An exposed tryptophan sits on a strand of the necrosis inducing-like protein (NPP1 type) from Phytophthora, between a loop bearing a phenylalanine and a stretch of backbone open to hydrogen bonding. This surface is the target of the nanobody whose variants are compared here. All structures and outcomes come from a structural model, so they are plausible predictions that no experiment has checked.

Target sequence: MLSLPHSTDAENSVVVFWDKANFAGNAVQVRRAFMGQTCYNDNVGKPSSITWKNLPTTGRFEGKSKIAFYSERSCKGIVKAWFTTGKDFPTNLALDGLNDNVKSFMLWQINEEPRVYQD

Starting nanobody: EVQLVESGGGLVKPGGSLRLSCAASGFTVSDYFMAWFRQAPGKEREFVSAIMEDGNTRYVDSVKGRFTISRDNAKNSLYLQMNSLRAEDTAVYYCAAVELSRGSRYVKRYWGQGTLVTVSS

A model of the two together, with the target as the first chain:
């Protein structure tokens, strides 16, 4: 049996938004070739925890990059960010001031002007 | 046909140990987010531990240092080693798998039937 072609490596990057703390409950995923300084306005429901896989890891935060989640669309409002290299996923967004209220997110690598990406 | 079958539950004294197993079919465990949940009588099902596709693990605070999640890709199985068991660990333990398919923005979660763990003197 012949193997089917795999998706491109850019589509292996995913952010998963869970509607309960500790990665419980229902979830939605956003798959993209994520780029730094680009605001993503995907509708992710009302998440309480977040995981990700295969995000870019290098940048200007001690040689690393971060992913930032915002309370308003277009990367505005209350914001908190996590290193993409870490195992320190946000396990309870209520403790982070983003209580079921993530409306946009951005990969912070610095050195680029923010862009808005919307599907 | 995704199927998860738990085993290894039973009656154990406080301070004892049990090893739970979850045999998976219809998918490869290393391609999925895998987790253990538990449900005590009269309570909602609660998160216990997870192992991510890349092998990173997470634990609820009440079991850190006592429970160890692992998987065996050759046997397509998930495990929970439970040490230093306490009465509050009494529950039905459920294996769970999360499908992150490329064709859907929504994830799907599959559950096993559960295996009962009773910690009693």
């Amino acid at each position: 049996m012949l193997s089917l072609p795999h998706s491109t490596d850019a589509e292996n990057s995913v952010v998963v938004f869970w509607d309960k703390a500790n990665f419980a409950g229902n979830a939605v995923q956003v798959r993209r070739a994520f780029m730094g300084q680009t605001c993503y306005n995907d509708n992710v429901g009302k998440p309480s925890s977040i995981t990700w896989k295969n995000l870019p890891t290098t940048g200007r935060f001690e040689g690393k990059s971060k992913i930032a989640f915002y309370s308003e669309r277009s990367c505005k409002g209350i914001v908190k960010a996590w290193f993409t290299t870490g195992k320190d996923f946000p396990t309870n967004l209520a403790l982070d001031g983003l209580n079921d209220n993530v409306k946009s997110f951005m990969l912070w690598q610095i050195n680029e002007e923010p862009r808005v990406y919307q599907d | 046909e995704v199927q998860l079958v738990e085993s290894g539950g039973g009656l154990v004294k406080p301070g004892g140990s049990l090893r739970l197993s979850c045999a998976a079919s219809g998918f490869t465990v290393s391609d999925y987010f895998m987790a253990w949940f538990r449900q005590a009588p009269g309570k909602e099902r609660e998160f216990v531990s997870a192992i991510m596709e890349d092998g990173n693990t997470r634990y609820v605070d009440s079991v850190k240092g006592r429970f160890t999640i692992s998987r065996d890709n050759a046997k397509n199985s998930l495990y929970l080693q439970m040490n230093s068991l306490r009465a509050e660990d009494t529950a039905v333990y459920y294996c769970a798998a999360v499908e992150l398919s490329r064709g859907s923005r929504y994830v799907k979660r599959y559950w096993g039937q559960g295996t009962l763990v009773t910690v009693s003197s």

Residues are numbered sequentially along each chain, not by an antibody scheme. At the start, the binder's CDR3 runs along target A27 to R31, its CDR2 meets target F23, K53, K87 and F89, and F33 in its CDR1 rests on target W18 and F23. Each variant is made from the incumbent, the best design so far, and judged against it.

## Variant 1: F33I/V107I

The pair F33I/V107I is predicted to impair binding. It removes the CDR1 ring lying against target W18 and F23, and enlarges the CDR3 valine whose backbone pairs with target A27. The model cannot place this variant reliably, so neither substitution can be singled out, and both are dropped.

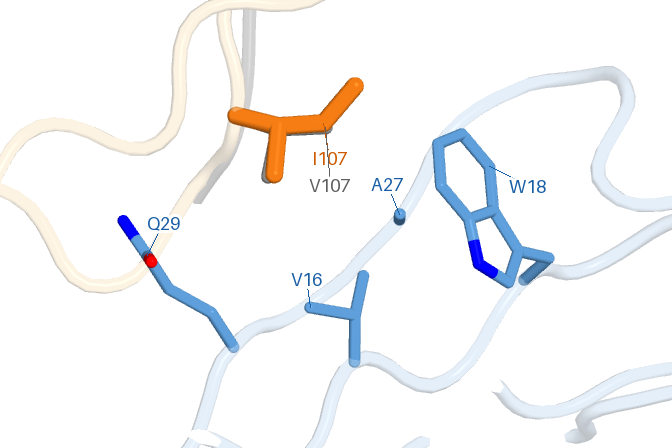
V107I near target V16, W18, A27 and Q29, with the old side chain gray, the new one orange and the target's residues blue. These views use one predicted model apiece and draw its polar contacts as dashes; the text counts only contacts that most of the models share.

## Variant 2: F33Y/R102G

With F33Y/R102G, the nanobody is less likely to bind, by the model. In CDR3, R102 hydrogen-bonds to target N12 and the backbone of E11. Glycine deletes that side chain, while tyrosine adds a hydroxyl to the CDR1 ring. Either could be costly, and no dependable pose emerges to distinguish them.

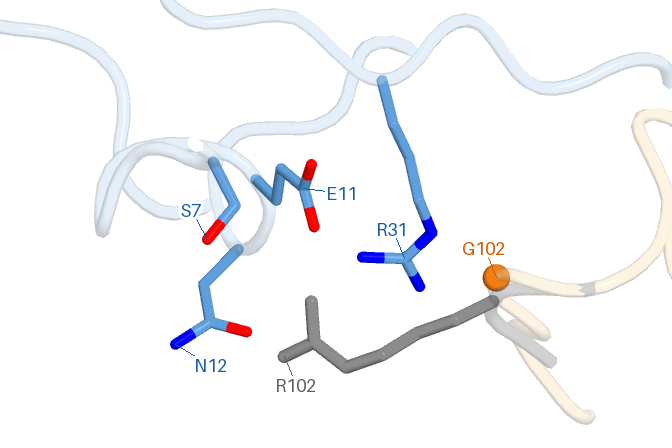
R102G beside target E11, N12 and R31.

## Variant 3: R102W

Predicted affinity falls with R102W. Removing a positive charge near target R31 might look helpful, but the model finds no convincing complex. A rigid indole probably cannot replace the arginine's polar contacts with target E11 and N12.

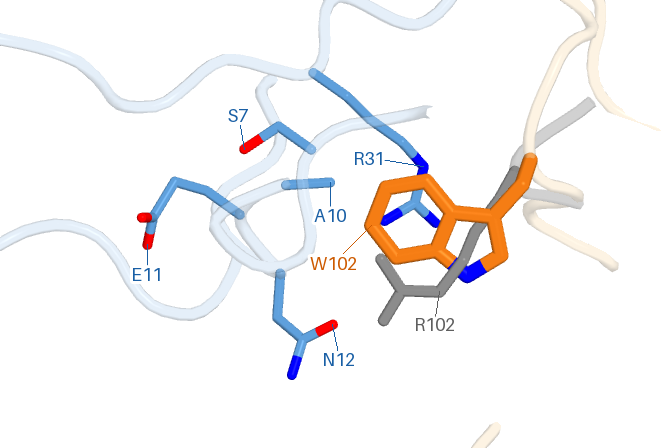
R102W among target A10, E11, N12 and R31.

## Variant 4: N56D

N56D leaves predicted binding about the same. This CDR2 residue lies against target K87 as either asparagine or aspartate. The new negative charge forms no salt bridge with the lysine, a reminder that neighbouring opposite charges need not pair. N56 stays.

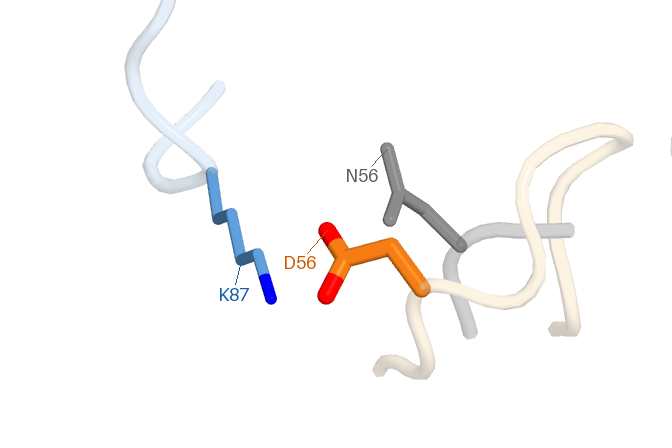
N56D next to target K87.

## Variant 5: R105H

R105H makes little difference to predicted affinity. This CDR3 position keeps its backbone pairing with target Q29, while histidine trades a hydrogen bond to the target's N43 backbone for another to Q29 and contact with V28. These exchanges appear to balance, and the starting design remains the incumbent.

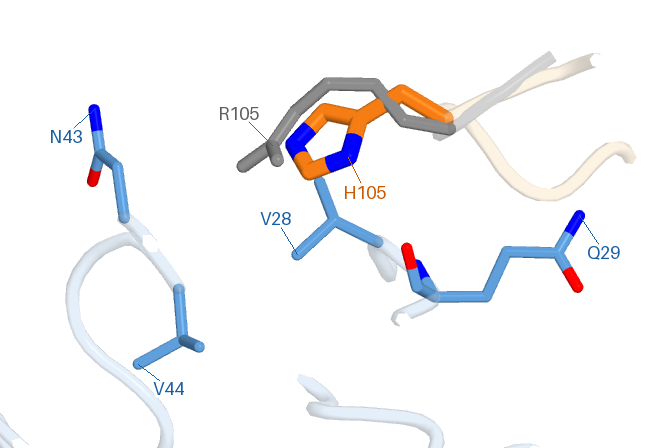
R105H with target V28, Q29 and N43.

## Variant 6: R58H

R58H is predicted to improve binding. The CDR2 arginine touches target F23 and hydrogen-bonds to the backbone of K87, whereas histidine settles against target F89. A compact ring may suit this loop better than a long, charged chain. H58 is carried forward.

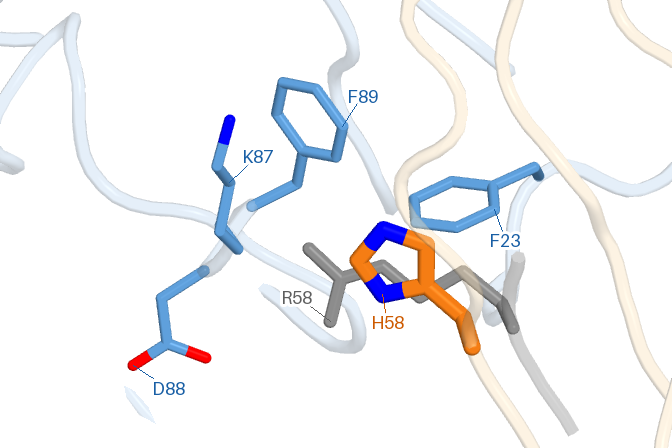
R58H among target F23, K87 and F89.

## Variant 7: F33M

Predicted affinity rises with F33M. In the incumbent, F33 contacts only target F23, and methionine does the same, while binder L100 gains contact with target Q29. A flexible, nonpolar side chain may let the neighbouring loops seat better, though the contacts offer little explanation. M33 joins the incumbent.

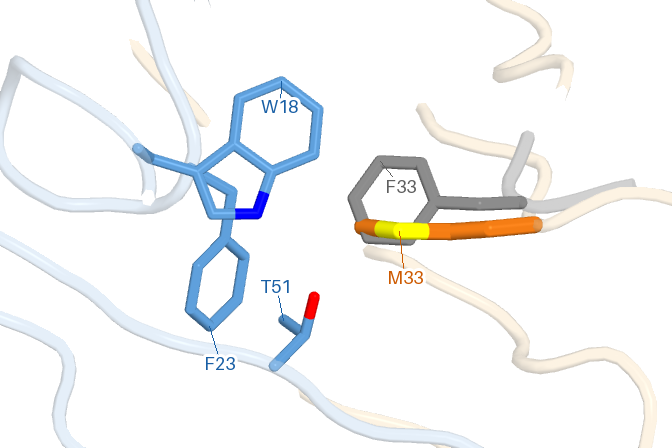
F33M near target W18, F23 and T51.

## Variant 8: L100P

L100P makes the nanobody far less likely to bind, by the model. This CDR3 leucine covers target V16 and Q29, and its backbone hydrogen-bonds to target R31. Proline only grazes R31, and a new backbone bond from binder S101 to that arginine apparently cannot compensate. Leucine is retained.

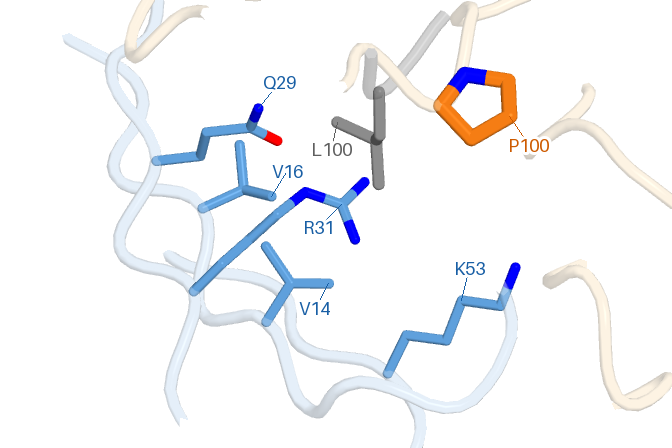
L100P with target V14, V16, Q29 and R31.

## Variant 9: S101R/R109I

Together, the CDR3 substitutions S101R/R109I are predicted to improve binding. Position 101 keeps its backbone bond to target Q29. At 109, isoleucine stays on target W18 but gives up the arginine's contact with A24 and its hydrogen bonds to the F23 and G25 backbone.

Elsewhere, binder E44 gains a salt bridge with target K20, and binder L100 reaches target V14. A hydrophobic side chain is a natural partner for tryptophan, but neither substitution is tested alone. Both enter the incumbent.

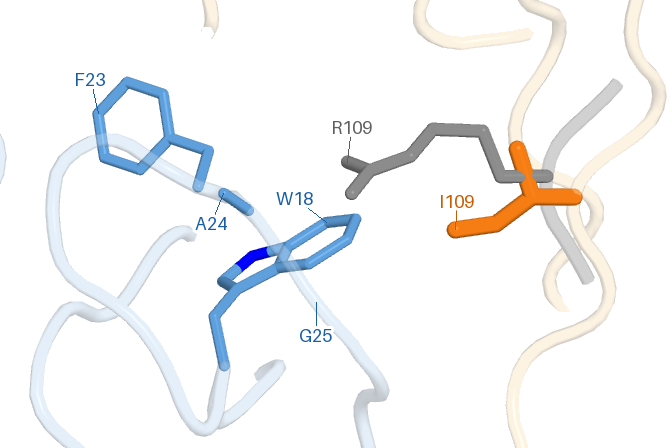
R109I beside target W18, F23, A24 and G25.

## Variant 10: N56S

Predicted affinity falls sharply with N56S. In the current incumbent, N56 hydrogen-bonds to the backbone of target T85 and G86. Serine, probably too short to span that gap, simply touches target K87. Binder H58 gains a bond to the K87 backbone, but the salt bridge to target K20 disappears. N56 is kept.

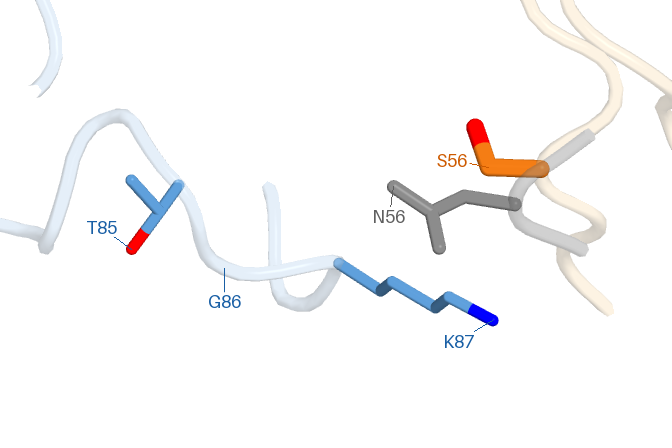
N56S along target T85, G86 and K87.

## Variant 11: R101P

R101P is about neutral for predicted binding. The hydrogen bond to target Q29 comes from the backbone and survives with serine, arginine or proline, suggesting that the side chain matters little. Binder Y106 gains a backbone bond to Q29 while V107 loses some packing. The incumbent is unchanged.

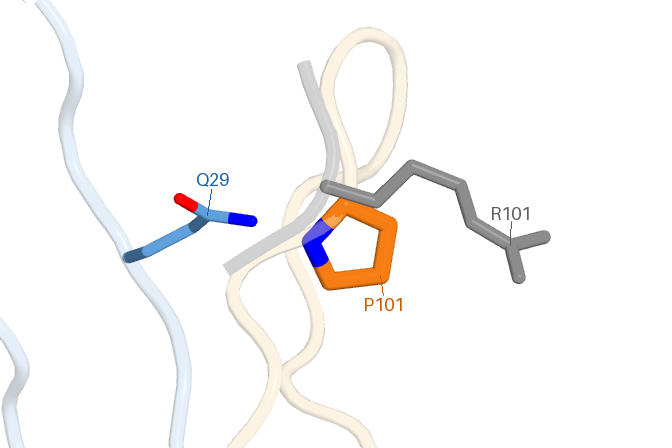
R101P next to target Q29.

## Variant 12: H58Y

H58Y is predicted to impair binding severely. By now the histidine hydrogen-bonds to the backbone of target G86 and rests against K87 and F89. Tyrosine keeps only F89, and binder N56 loses its hold on target T85 and G86. The larger ring seems to disrupt a network shared by the two CDR2 residues, and H58 stays.

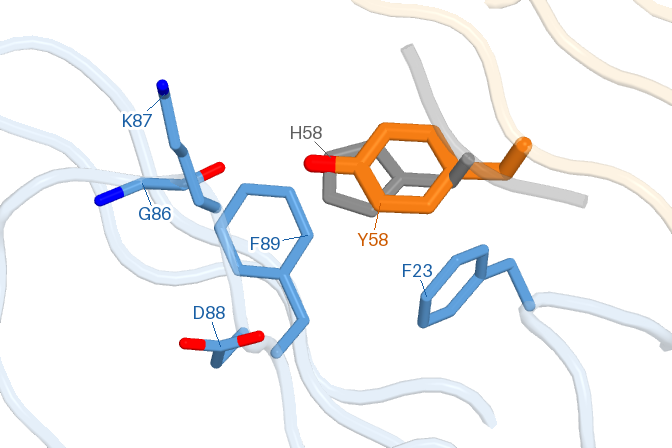
H58Y among target F23, G86, K87 and F89.

## Variant 13: L100T/R101P

With L100T/R101P, the nanobody is more likely to bind, by the model. Threonine gives up leucine's packing on target V16 and Q29 but retains V14 and the backbone bond to R31. Its hydroxyl adds hydrogen bonds to target R31 and K53, while P101 preserves the bond to Q29.

Because R101P alone is neutral in the same background, the gain probably comes from threonine, perhaps with the proline's help. Both are carried forward.

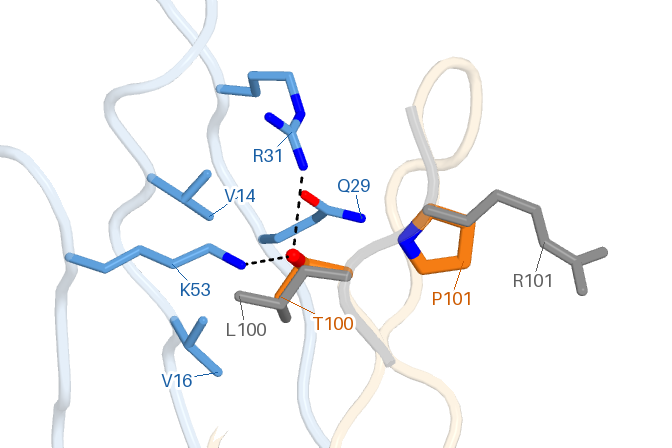
L100T/R101P with target V14, Q29, R31 and K53.

## Variant 14: M52L/V107Y

Predicted affinity falls steeply for M52L/V107Y. In the incumbent, M52 of CDR2 touches target F89, and V107 nestles among target V16, A27 and Q29. The variant adds branching at one site and bulk at the other, but it has no trustworthy pose, and this comparison alone cannot divide the blame.

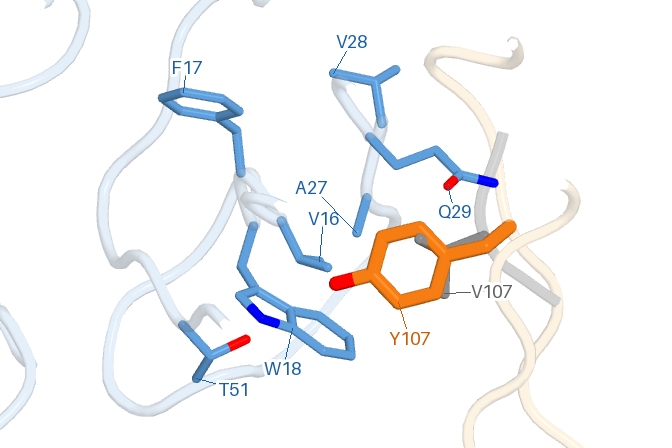
V107Y laid onto the incumbent's pose, near target V16, W18, A27 and Q29.

## Variant 15: V98F/R102N

V98F/R102N, both in CDR3, is predicted to impair binding. Phenylalanine keeps valine's contact with target W18, which binder M33 now reaches and I109 loses. Asparagine hydrogen-bonds to target R31 but forfeits the arginine's bonds to E11 and N12, including a salt bridge with E11. That loss fits the earlier results at 102, although V98F may contribute. Neither is kept.

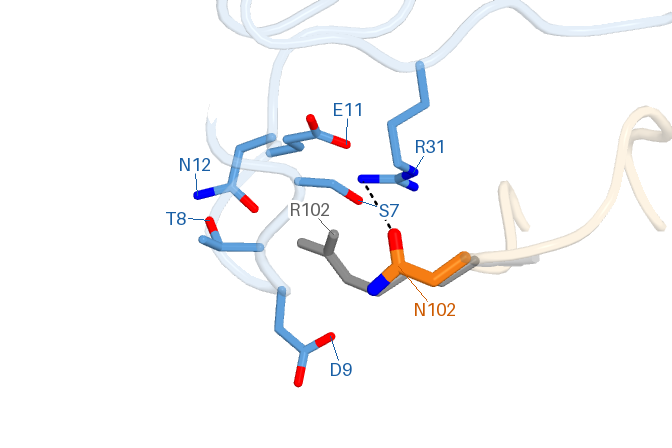
R102N near target T8, E11, N12 and R31.

## Variant 16: D54A/H58Y

The CDR2 pair D54A/H58Y leaves the nanobody much less likely to bind, by the model. D54 only brushes target T85, and alanine makes no lasting contact. Tyrosine reaches target F23 and F89 but loses the bond to G86, while binder N56 loses its bond to T85. The effect of H58Y alone suggests that it is enough to explain this result.

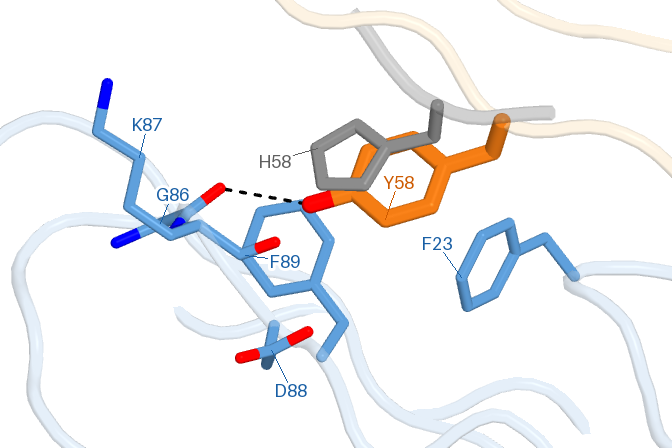
H58Y beside target F23, G86, K87 and F89.

## Variant 17: T100P

With T100P, predicted affinity falls a long way, and the model settles on no clear complex. Proline lacks the hydroxyl that engages target R31 and K53, and it restricts the backbone. Since it fares badly in place of both leucine and threonine, it probably distorts the loop here.

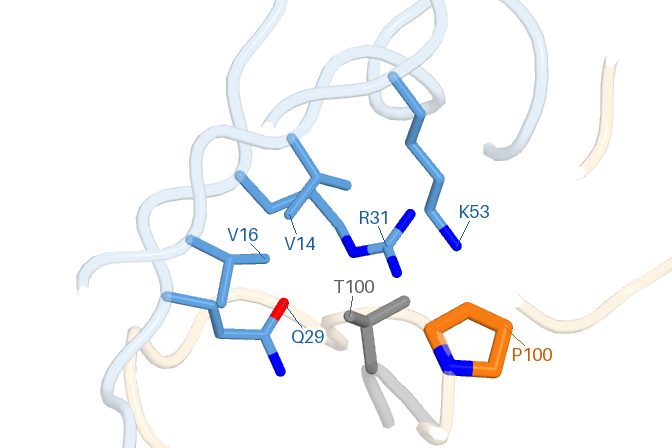
T100P laid onto the incumbent's pose, with target V14, R31 and K53.

## Variant 18: V107Y

V107Y alone is predicted to impair binding greatly, again without a reliable pose. Valine fits against target V16, A27 and Q29, where a large ring would plausibly push the paired backbones apart. This substitution could therefore account for variant 14, leaving the effect of M52L unknown.

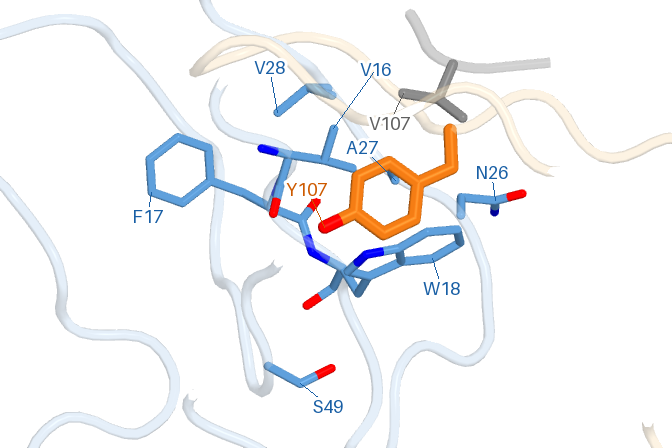
V107Y laid onto the incumbent's pose, among target V16, W18, A27 and V28.

## The resulting design

The best design is variant 13, which carries F33M/R58H/L100T/S101P/R109I relative to the start. By the model it is far more likely to bind than the starting nanobody, and its interface is predicted with confidence.

Final nanobody: EVQLVESGGGLVKPGGSLRLSCAASGFTVSDYMMAWFRQAPGKEREFVSAIMEDGNTHYVDSVKGRFTISRDNAKNSLYLQMNSLRAEDTAVYYCAAVETPRGSRYVKIYWGQGTLVTVSS

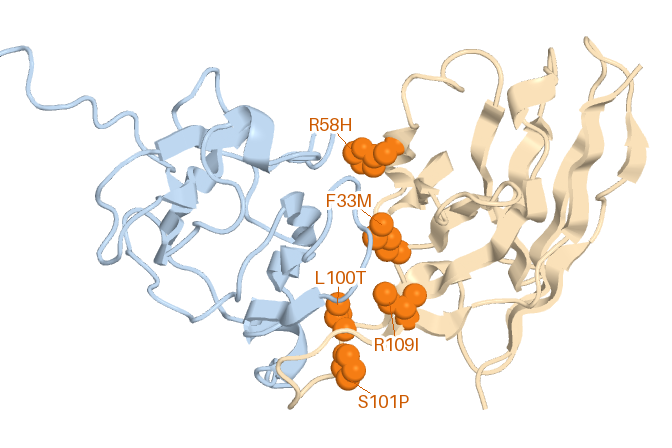
The final complex, with the target pale blue, the binder pale orange and the side chains that differ from the start as orange spheres.

## What this target wants

The predictions favor a CDR3 whose backbone hydrogen-bonds along target A27, Q29 and R31. Within that loop, they prefer a small hydroxyl-bearing threonine at 100 for target R31 and K53, arginine at 102 for target E11 and N12, and a compact valine at 107. Binder positions 101 and 105, which bond to Q29 through their backbones, tolerate the substitutions tried.

Around the target's aromatic residues, the favored design uses nonpolar side chains: V98 and I109 on target W18, M33 and framework F47 on target F23, and M52 on target F89. The target's backbone at T85 and G86 is best served by polar partners, asparagine at binder position 56 and histidine at 58.

The predictions argue against serine at 56, tyrosine at 58 or 107, proline at 100, and giving up the arginine at 102.